Nanobody mutations against a DUF2750 protein from Cronobacter dublinensis

This site on the DUF2750 domain-containing protein of Cronobacter dublinensis posed a mixed chemical problem. An exposed strand edge lay beside a hydrophobic patch, with aspartates and glutamates around both, so a binder had to satisfy backbone hydrogen bonds and cover nonpolar surface without stranding charges.

Target sequence: MNISNQEIDVMFKKNAKERYIYFVKKIADWECVWALGDDSGYITTEDDDGKLSLPLWPAKEYAQKCAINEWKNLAVKEISLDELLDDFLPTLIEDDVDVVAF

Starting nanobody: EVQLVESGGGLVQAGGSLRLFCAASGFTVGTSSMAWLRQAPGKRREWVALINRGGNIKYADSVKDRFTISRDNAKNTVSLQMNSLKPEDTAIYFCARGVRMFYSLWGQGTQVTVSS

Structure prediction before any mutation:
Amino acid sequence: MNISNQEIDVMFKKNAKERYIYFVKKIADWECVWALGDDSGYITTEDDDGKLSLPLWPAKEYAQKCAINEWKNLAVKEISLDELLDDFLPTLIEDDVDVVAF
Amino acid sequence: EVQLVESGGGLVQAGGSLRLFCAASGFTVGTSSMAWLRQAPGKRREWVALINRGGNIKYADSVKDRFTISRDNAKNTVSLQMNSLKPEDTAIYFCARGVRMFYSLWGQGTQVTVSS
Repeated sequence: MNISNQEIDVMFKKNAKERYIYFVKKIADWECVWALGDDSGYITTEDDDGKLSLPLWPAKEYAQKCAINEWKNLAVKEISLDELLDDFLPTLIEDDVDVVAF
Repeated sequence: EVQLVESGGGLVQAGGSLRLFCAASGFTVGTSSMAWLRQAPGKRREWVALINRGGNIKYADSVKDRFTISRDNAKNTVSLQMNSLKPEDTAIYFCARGVRMFYSLWGQGTQVTVSS
């Protein structure tokens, strides 16, 4: 899973729809996603309504670029596509947590 | 800034009770999913109680019927009433904004020690 710095820079400048399409294609090809977290779990964001969103990235390099500021001490964690579909999605649905692509 | 501050920890005899408090600032607990977790020495941090945005409450099996989570929207606090404490409940207890393994904010933790 080797993504150049040039591709990373280009993709971060794309709009949300373009990033989502890229995300779906990449996770279908590589059969994994990436998140940030620690031994306690995964970092999420909260919107103004209190809704949690789990950010997921299509490659390790994208997640590493976002491990800055308050997230600088978080680890990049791999989640296989099977784990995402079988374990994470049912739990996210039960807990009312959204997923956002980078 | 957004933060959580736990209090109420301490030393208690087995069979006793403690009440933990979590004060939130920078956001409203009443519209957020909130949880208590604990970490015993040498163990992973585990969730013990949660109250979601809709007010639904869940407990880990190990604490069910002994612990009660609640929130006070007027004081913007979440609390954990711990009854019938056992030595295996000894841990650092953390308040968190989140649910199960999905969290956006952590408190610093408060130590609870249950002596036999």

Nothing was tested at the bench, and all structures and binding effects are a model's predictions. Numbering is sequential along each chain and follows no antibody scheme. Each mutant was made from the current lead, initially the starting nanobody.

1. S32D+S104R replaced two serines: Ser32 in CDR1 had hydrogen-bonded to target Glu46, while Ser104 in CDR3 had rested on target Thr45, its backbone bonded to Thr44. Predicted binding was greatly reduced. No reliable pose emerged. Aspartate may have repelled Glu46, and arginine may have been too bulky beside the strand.

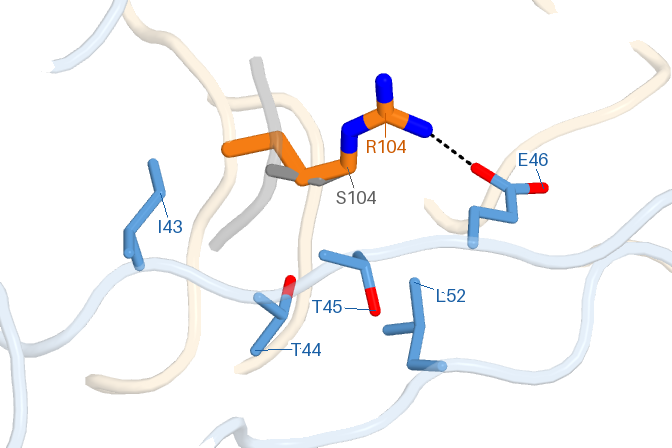
S104R near target Thr44, Thr45 and Glu46, with the old side chain gray, the new one orange and target residues blue. These views use one predicted model apiece and draw its polar contacts as dashes; the text follows the consensus of the predictions, so the two can differ.

2. R53D+S104N changed Ser104 together with Arg53 in CDR2, which had formed a salt bridge with target Asp96 and hydrogen bonds to the backbone of Asp49 and Gly50. The mutant was inferior by the score. Its placement was uncertain, but reversing a charge beside Asp96 plausibly turned attraction into repulsion.

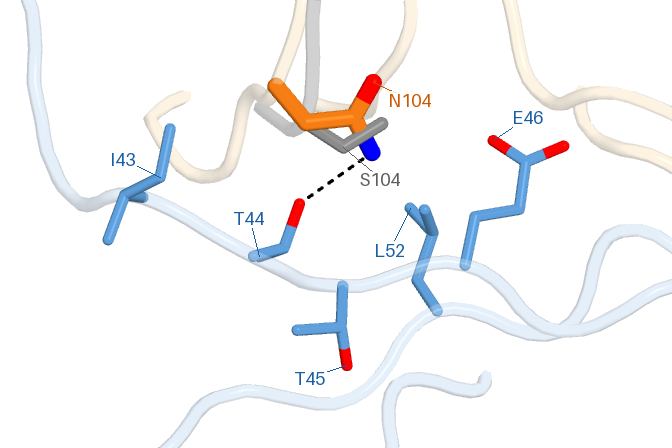
S104N with target Thr44, Thr45 and Glu46.

3. K58R+G98F altered Lys58 in CDR2, the salt-bridge partner of target Glu94, and Gly98 in CDR3, which had grazed target Leu52. The pair was expected to hurt badly, and the model settled on no clear complex. Since arginine kept the charge, I suspect the ring found little room in glycine's place.

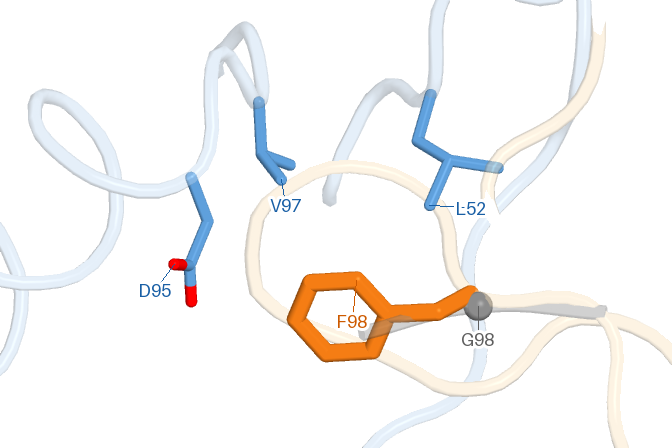
G98F overlaid on the earlier design's pose, with target Leu52, Asp95 and Val97.

4. F102M+S104R combined arginine beside target Thr45 with a change to Phe102 in CDR3, whose ring had nestled among target Tyr42, Leu54, Phe88, Thr91, Leu92 and Val97. Predicted binding fell sharply, leaving no dependable pose. Methionine may have filled the patch poorly, although S104R had already appeared in one large loss.

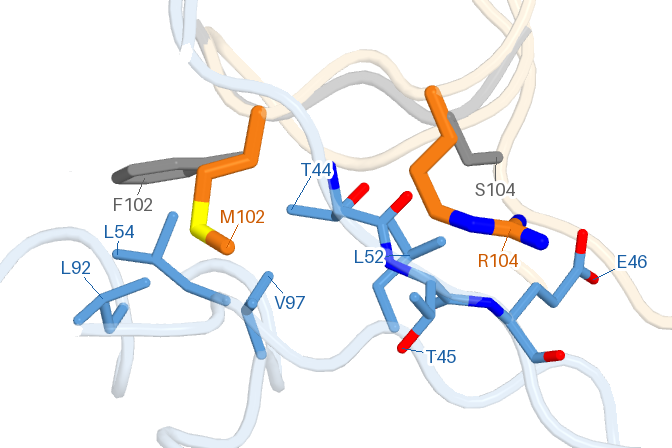
F102M+S104R overlaid on the earlier design's pose, with target Thr45, Leu54, Leu92 and Val97.

5. R100N+S104Y replaced Ser104 at the strand and Arg100 in CDR3, which had formed salt bridges with target Glu94 and Asp95. By the score this mutant was far inferior. It could not be placed with confidence, so lost charge pairing and crowding by tyrosine both remained possible causes.

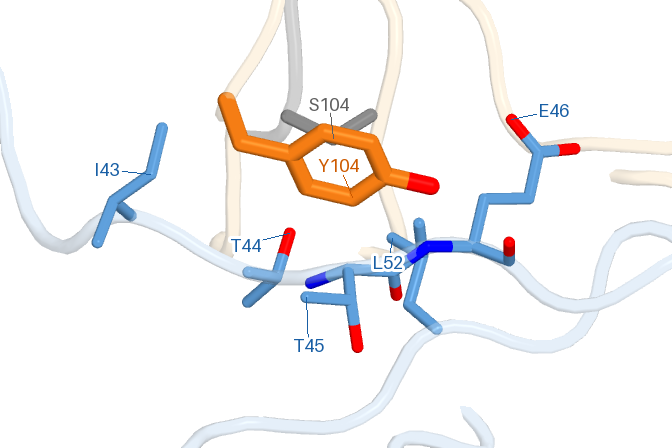
S104Y overlaid on the earlier design's pose, with target Thr44, Thr45 and Glu46.

6. S32N+M101D changed the serine bonded to target Glu46, along with Met101 in CDR3, which had lain against target Tyr42 and Phe88 and paired with the Tyr42 backbone. Predicted binding was reduced, and the new contacts were unresolved. A short carboxylate probably suited neither those rings nor the acidic surroundings.

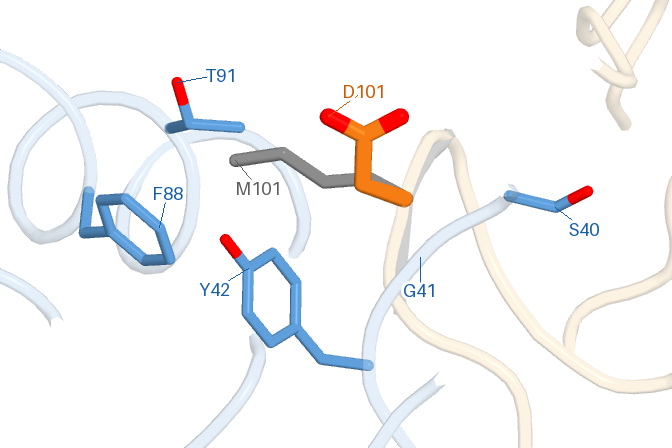
M101D with target Tyr42, Phe88 and Thr91.

7. F102R+Y103F exchanged the ring in the hydrophobic patch and its neighbour Tyr103, whose backbone had hydrogen-bonded to target Tyr42 and Thr44. This was expected to hurt severely. No trustworthy pose was found, but burying a charge among hydrophobic residues seemed a likelier cause than removing a hydroxyl.

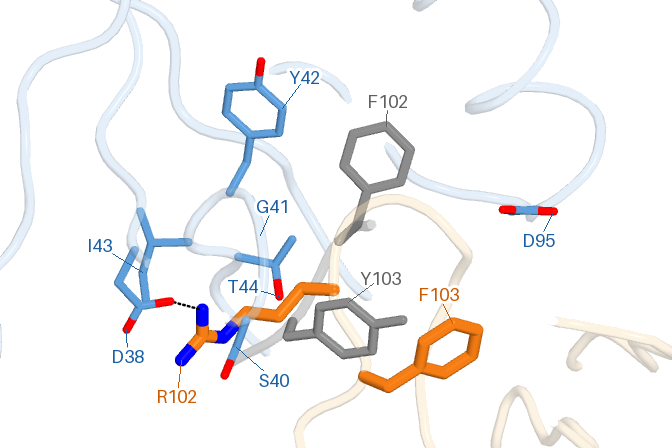
F102R+Y103F with target Asp38, Ser40, Tyr42, Thr44 and Asp95.

8. G98D+F102Y put an acid at the glycine near target Leu52 and added a hydroxyl to the ring lying against target Leu54 and Leu92. The result was far inferior by the score, with no convincing placement. Either polar group may have been costly to bury, or the loop may have needed glycine's flexibility.

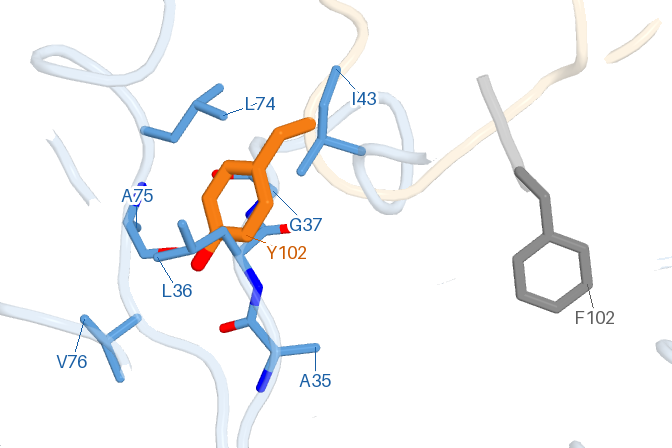
F102Y overlaid on the earlier design's pose, with target Leu36, Ile43, Leu74 and Val76.

9. G98H+F102L revisited the same two residues, one skirting target Leu52 and the other seated in the patch. Predicted binding was much reduced, and the geometry stayed in doubt. Leucine kept the hydrophobic character but perhaps covered less surface, while histidine may have crowded the loop.

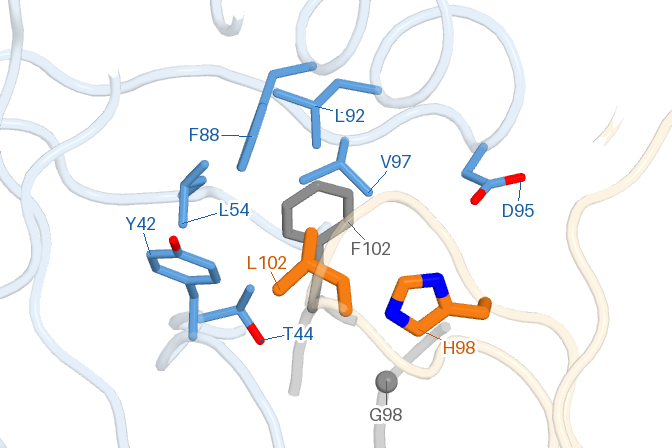
G98H+F102L with target Tyr42, Leu54, Phe88 and Leu92.

10. R100Y+M101R replaced the arginine paired with target Glu94 and Asp95 and the methionine lying on target Tyr42 and Phe88. Predicted binding improved, and this mutant became the current lead. Tyr100 gave up the salt bridges but stayed against Asp95. Arg101 kept methionine's packing and backbone bond, adding a salt bridge to target Asp87 and a hydrogen bond to target Thr91, which binder Phe102 no longer rested on. Arginine's long stem probably stood in for methionine while its tip reached new partners, though neither mutation was tested alone.

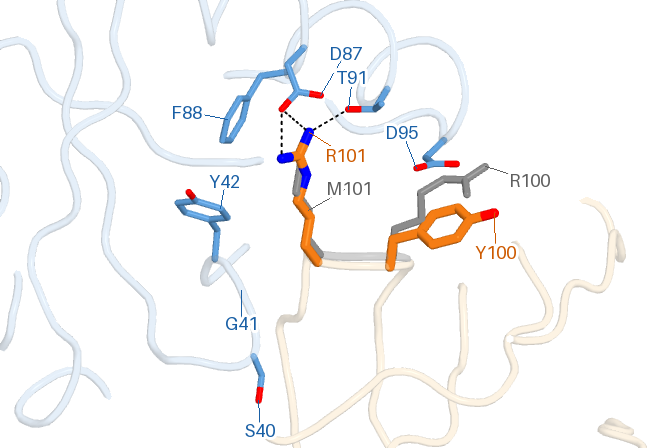
R100Y+M101R with target Tyr42, Asp87, Phe88, Thr91 and Asp95.

11. R53T+Y100F shortened the arginine linking target Asp96 to the Asp49 backbone and took the hydroxyl from Tyr100, which had leaned on target Asp95. Against the current lead, it was far inferior by the score. No secure pose resulted, perhaps because both positions lost polar groups suited to those aspartates.

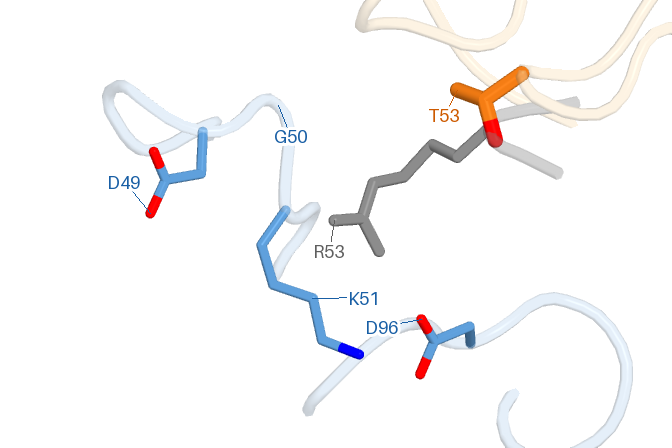
R53T with target Asp49, Gly50, Lys51 and Asp96.

12. T31S+Y103I changed Thr31 in CDR1, which had brushed target Asp49 and Gly50, and Tyr103, backbone-paired with target Tyr42 and Thr44. The mutant was superior by the score, and both mutations joined the current lead. Ser31 stayed peripheral and Ile103 kept the backbone bonds. Framework Arg45 gained a salt bridge to target Asp38 and now bonded to target Ser40 through its own backbone. Binder Asn52 gained a hydrogen bond to target Asp95, while Arg101 lost its bond to target Thr91. A β-branched isoleucine may have favored the strand conformation, but the local contacts did not explain the gain.

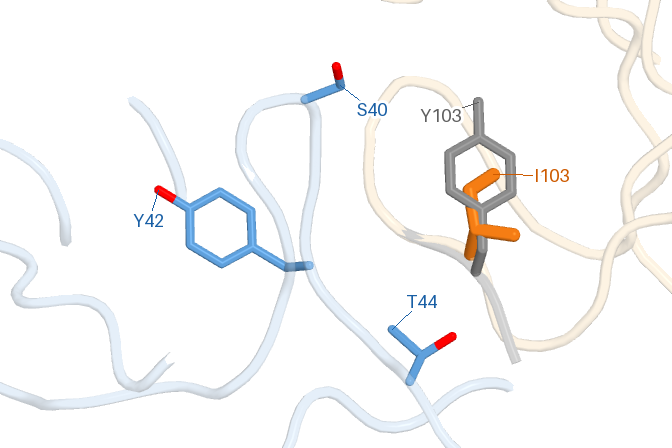
Y103I with target Ser40, Tyr42 and Thr44.

13. N52D+F102L altered Asn52 in CDR2, newly bonded to target Asp95, and Phe102, packed among target Tyr42, Leu54, Phe88 and Leu92. Predicted binding dropped steeply, without a credible pose. Two facing aspartates would probably repel, and leucine may again have underfilled the patch.

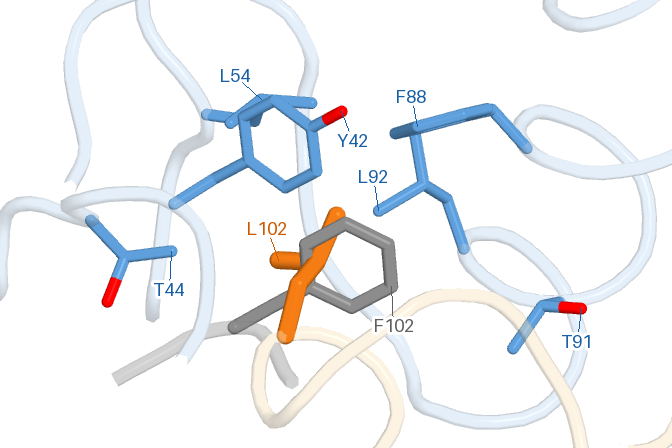
F102L with target Tyr42, Leu54, Phe88 and Leu92.

14. R53H+S104E replaced the arginine paired with target Asp96 and the serine lying against target Thr44 and Thr45. These changes were expected to hurt greatly. The complex was poorly defined, but histidine likely lacked arginine's reach and charge, and glutamate may have brought bulk and negative charge too near target Glu46.

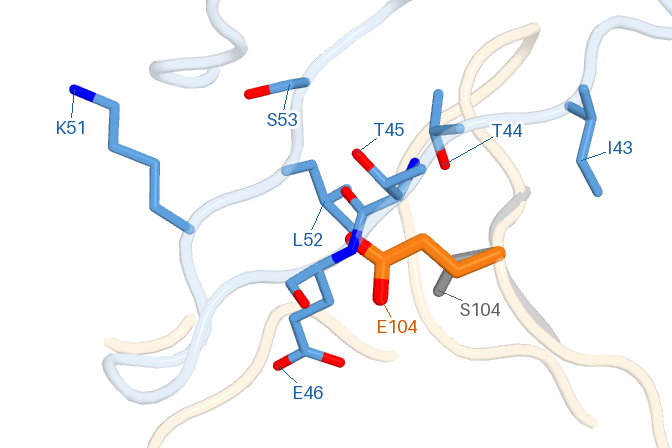
S104E overlaid on the earlier design's pose, with target Thr44, Thr45, Glu46 and Lys51.

15. R53Y+I103V changed the same partner of target Asp96 and trimmed the isoleucine paired with the target strand. By the score it was far inferior. Tyr53 touched target Gly50 and hydrogen-bonded to Asp96, but the salt bridge, the Asp49 backbone bond and the packing against Lys51 were gone. Val103 kept its backbone bonds, binder Val99 gained contact with target Leu52, and Ser104 stopped packing against target Thr44. The lost arginine contacts seemed the likelier cause, though valine could have contributed.

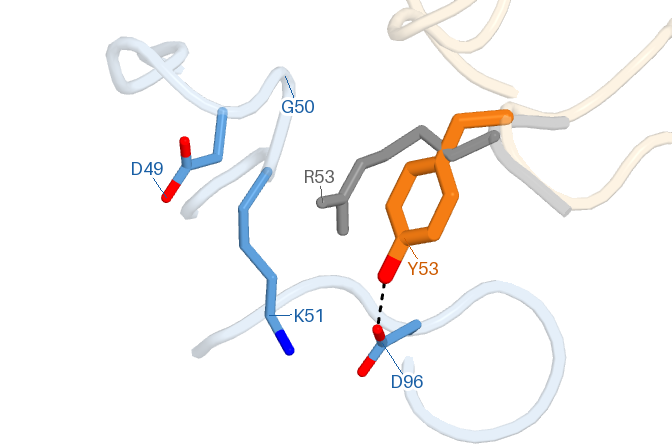
R53Y with target Asp49, Gly50, Lys51 and Asp96.

16. K58R+S104W exchanged the lysine that by now bridged target Glu94 and Asp95, and the serine beside target Thr44 and Thr45. Predicted binding was heavily reduced, and no placement was reliable. Tryptophan was probably too large, but K58R had also featured in an earlier large loss and could not be cleared.

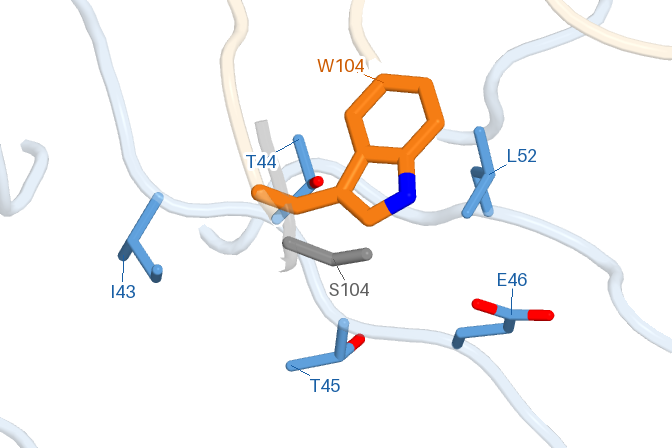
S104W with target Thr44, Thr45 and Glu46.

17. S31G+I103S shrank Ser31, in glancing contact with target Glu46, Asp49 and Gly50, and Ile103 along the target strand. The mutant proved far inferior by the score. Its pose was unresolved, and the smaller residues may have left the loops too flexible to hold their binding shape.

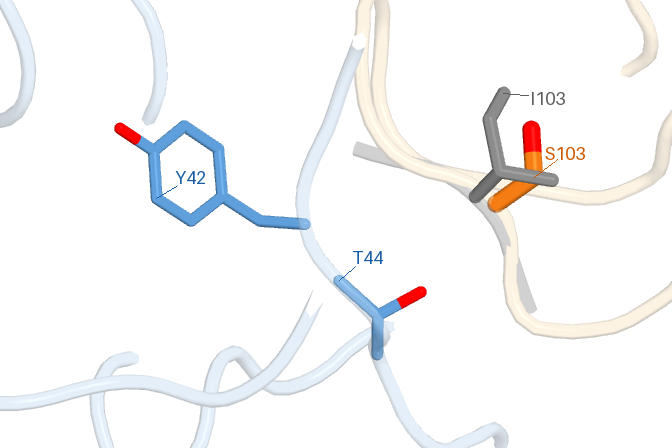
I103S overlaid on the earlier design's pose, with target Tyr42 and Thr44.

18. S31H+I103Y enlarged that peripheral serine and restored tyrosine opposite target Tyr42 and Thr44. Predicted binding was reduced. His31 only skimmed the target, and Tyr103 kept the backbone bonds. Binder Arg45 lost its bonds to target Asp38 and Ser40, as did Asn52 to target Asp95, while binder Arg101 and Trp106 picked up target Thr91 and Ser40, respectively. This near reversal of mutant 12 suggested that residue 103 influenced how the whole nanobody sat, although residue 31 changed both times.

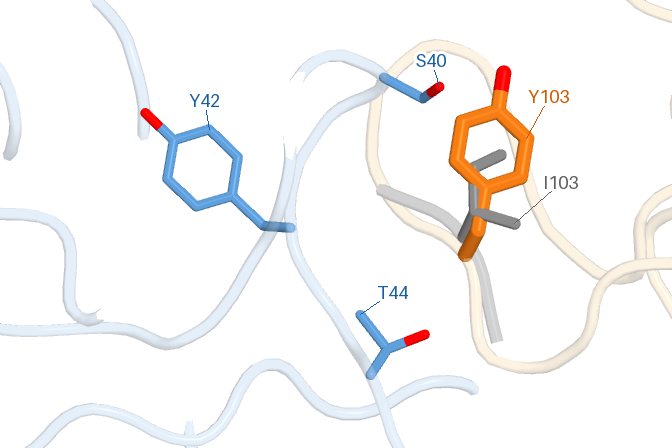
I103Y with target Ser40, Tyr42 and Thr44.

The best design was mutant 12, carrying T31S+R100Y+M101R+Y103I. It was far superior to the start by the score, and its interface was predicted with moderate confidence.

Final sequence: EVQLVESGGGLVQAGGSLRLFCAASGFTVGSSSMAWLRQAPGKRREWVALINRGGNIKYADSVKDRFTISRDNAKNTVSLQMNSLKPEDTAIYFCARGVYRFISLWGQGTQVTVSS

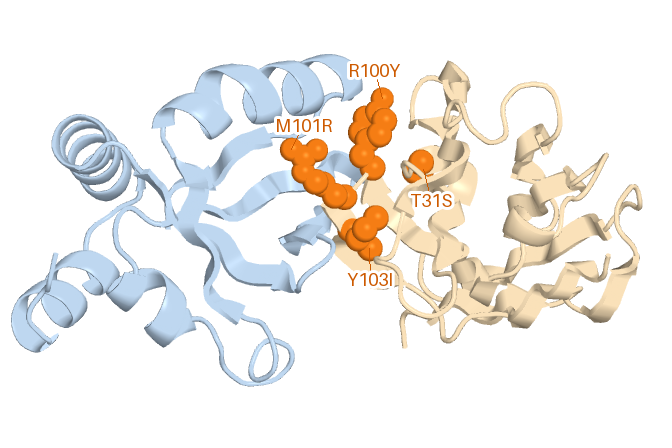
The final complex, with the target pale blue, the nanobody pale orange and the side chains that differ from the start as orange spheres.

The predictions favor a binder whose CDR3 backbone, at 101, 103 and 104, hydrogen-bonds to target Tyr42 and Thr44 while Phe102 fills the hydrophobic patch. The preferred loop had tyrosine at 100 against target Asp95, arginine at 101 reaching across the aromatic rings to target Asp87, and isoleucine at 103. Around it, the predictions favor positive partners for the acids: binder Arg45, Arg53, Lys58 and Arg97 met target Asp38, Asp96, Glu94/Asp95 and Glu46, respectively, with neutral hydrogen bonds from binder Ser32 and Asn52.

They disfavor adding acidic side chains at this interface, replacing binder Phe102 or Arg53, and enlarging Gly98 or Ser104. Because mutations always came in pairs, these preferences rest on recurring patterns and not on isolated effects.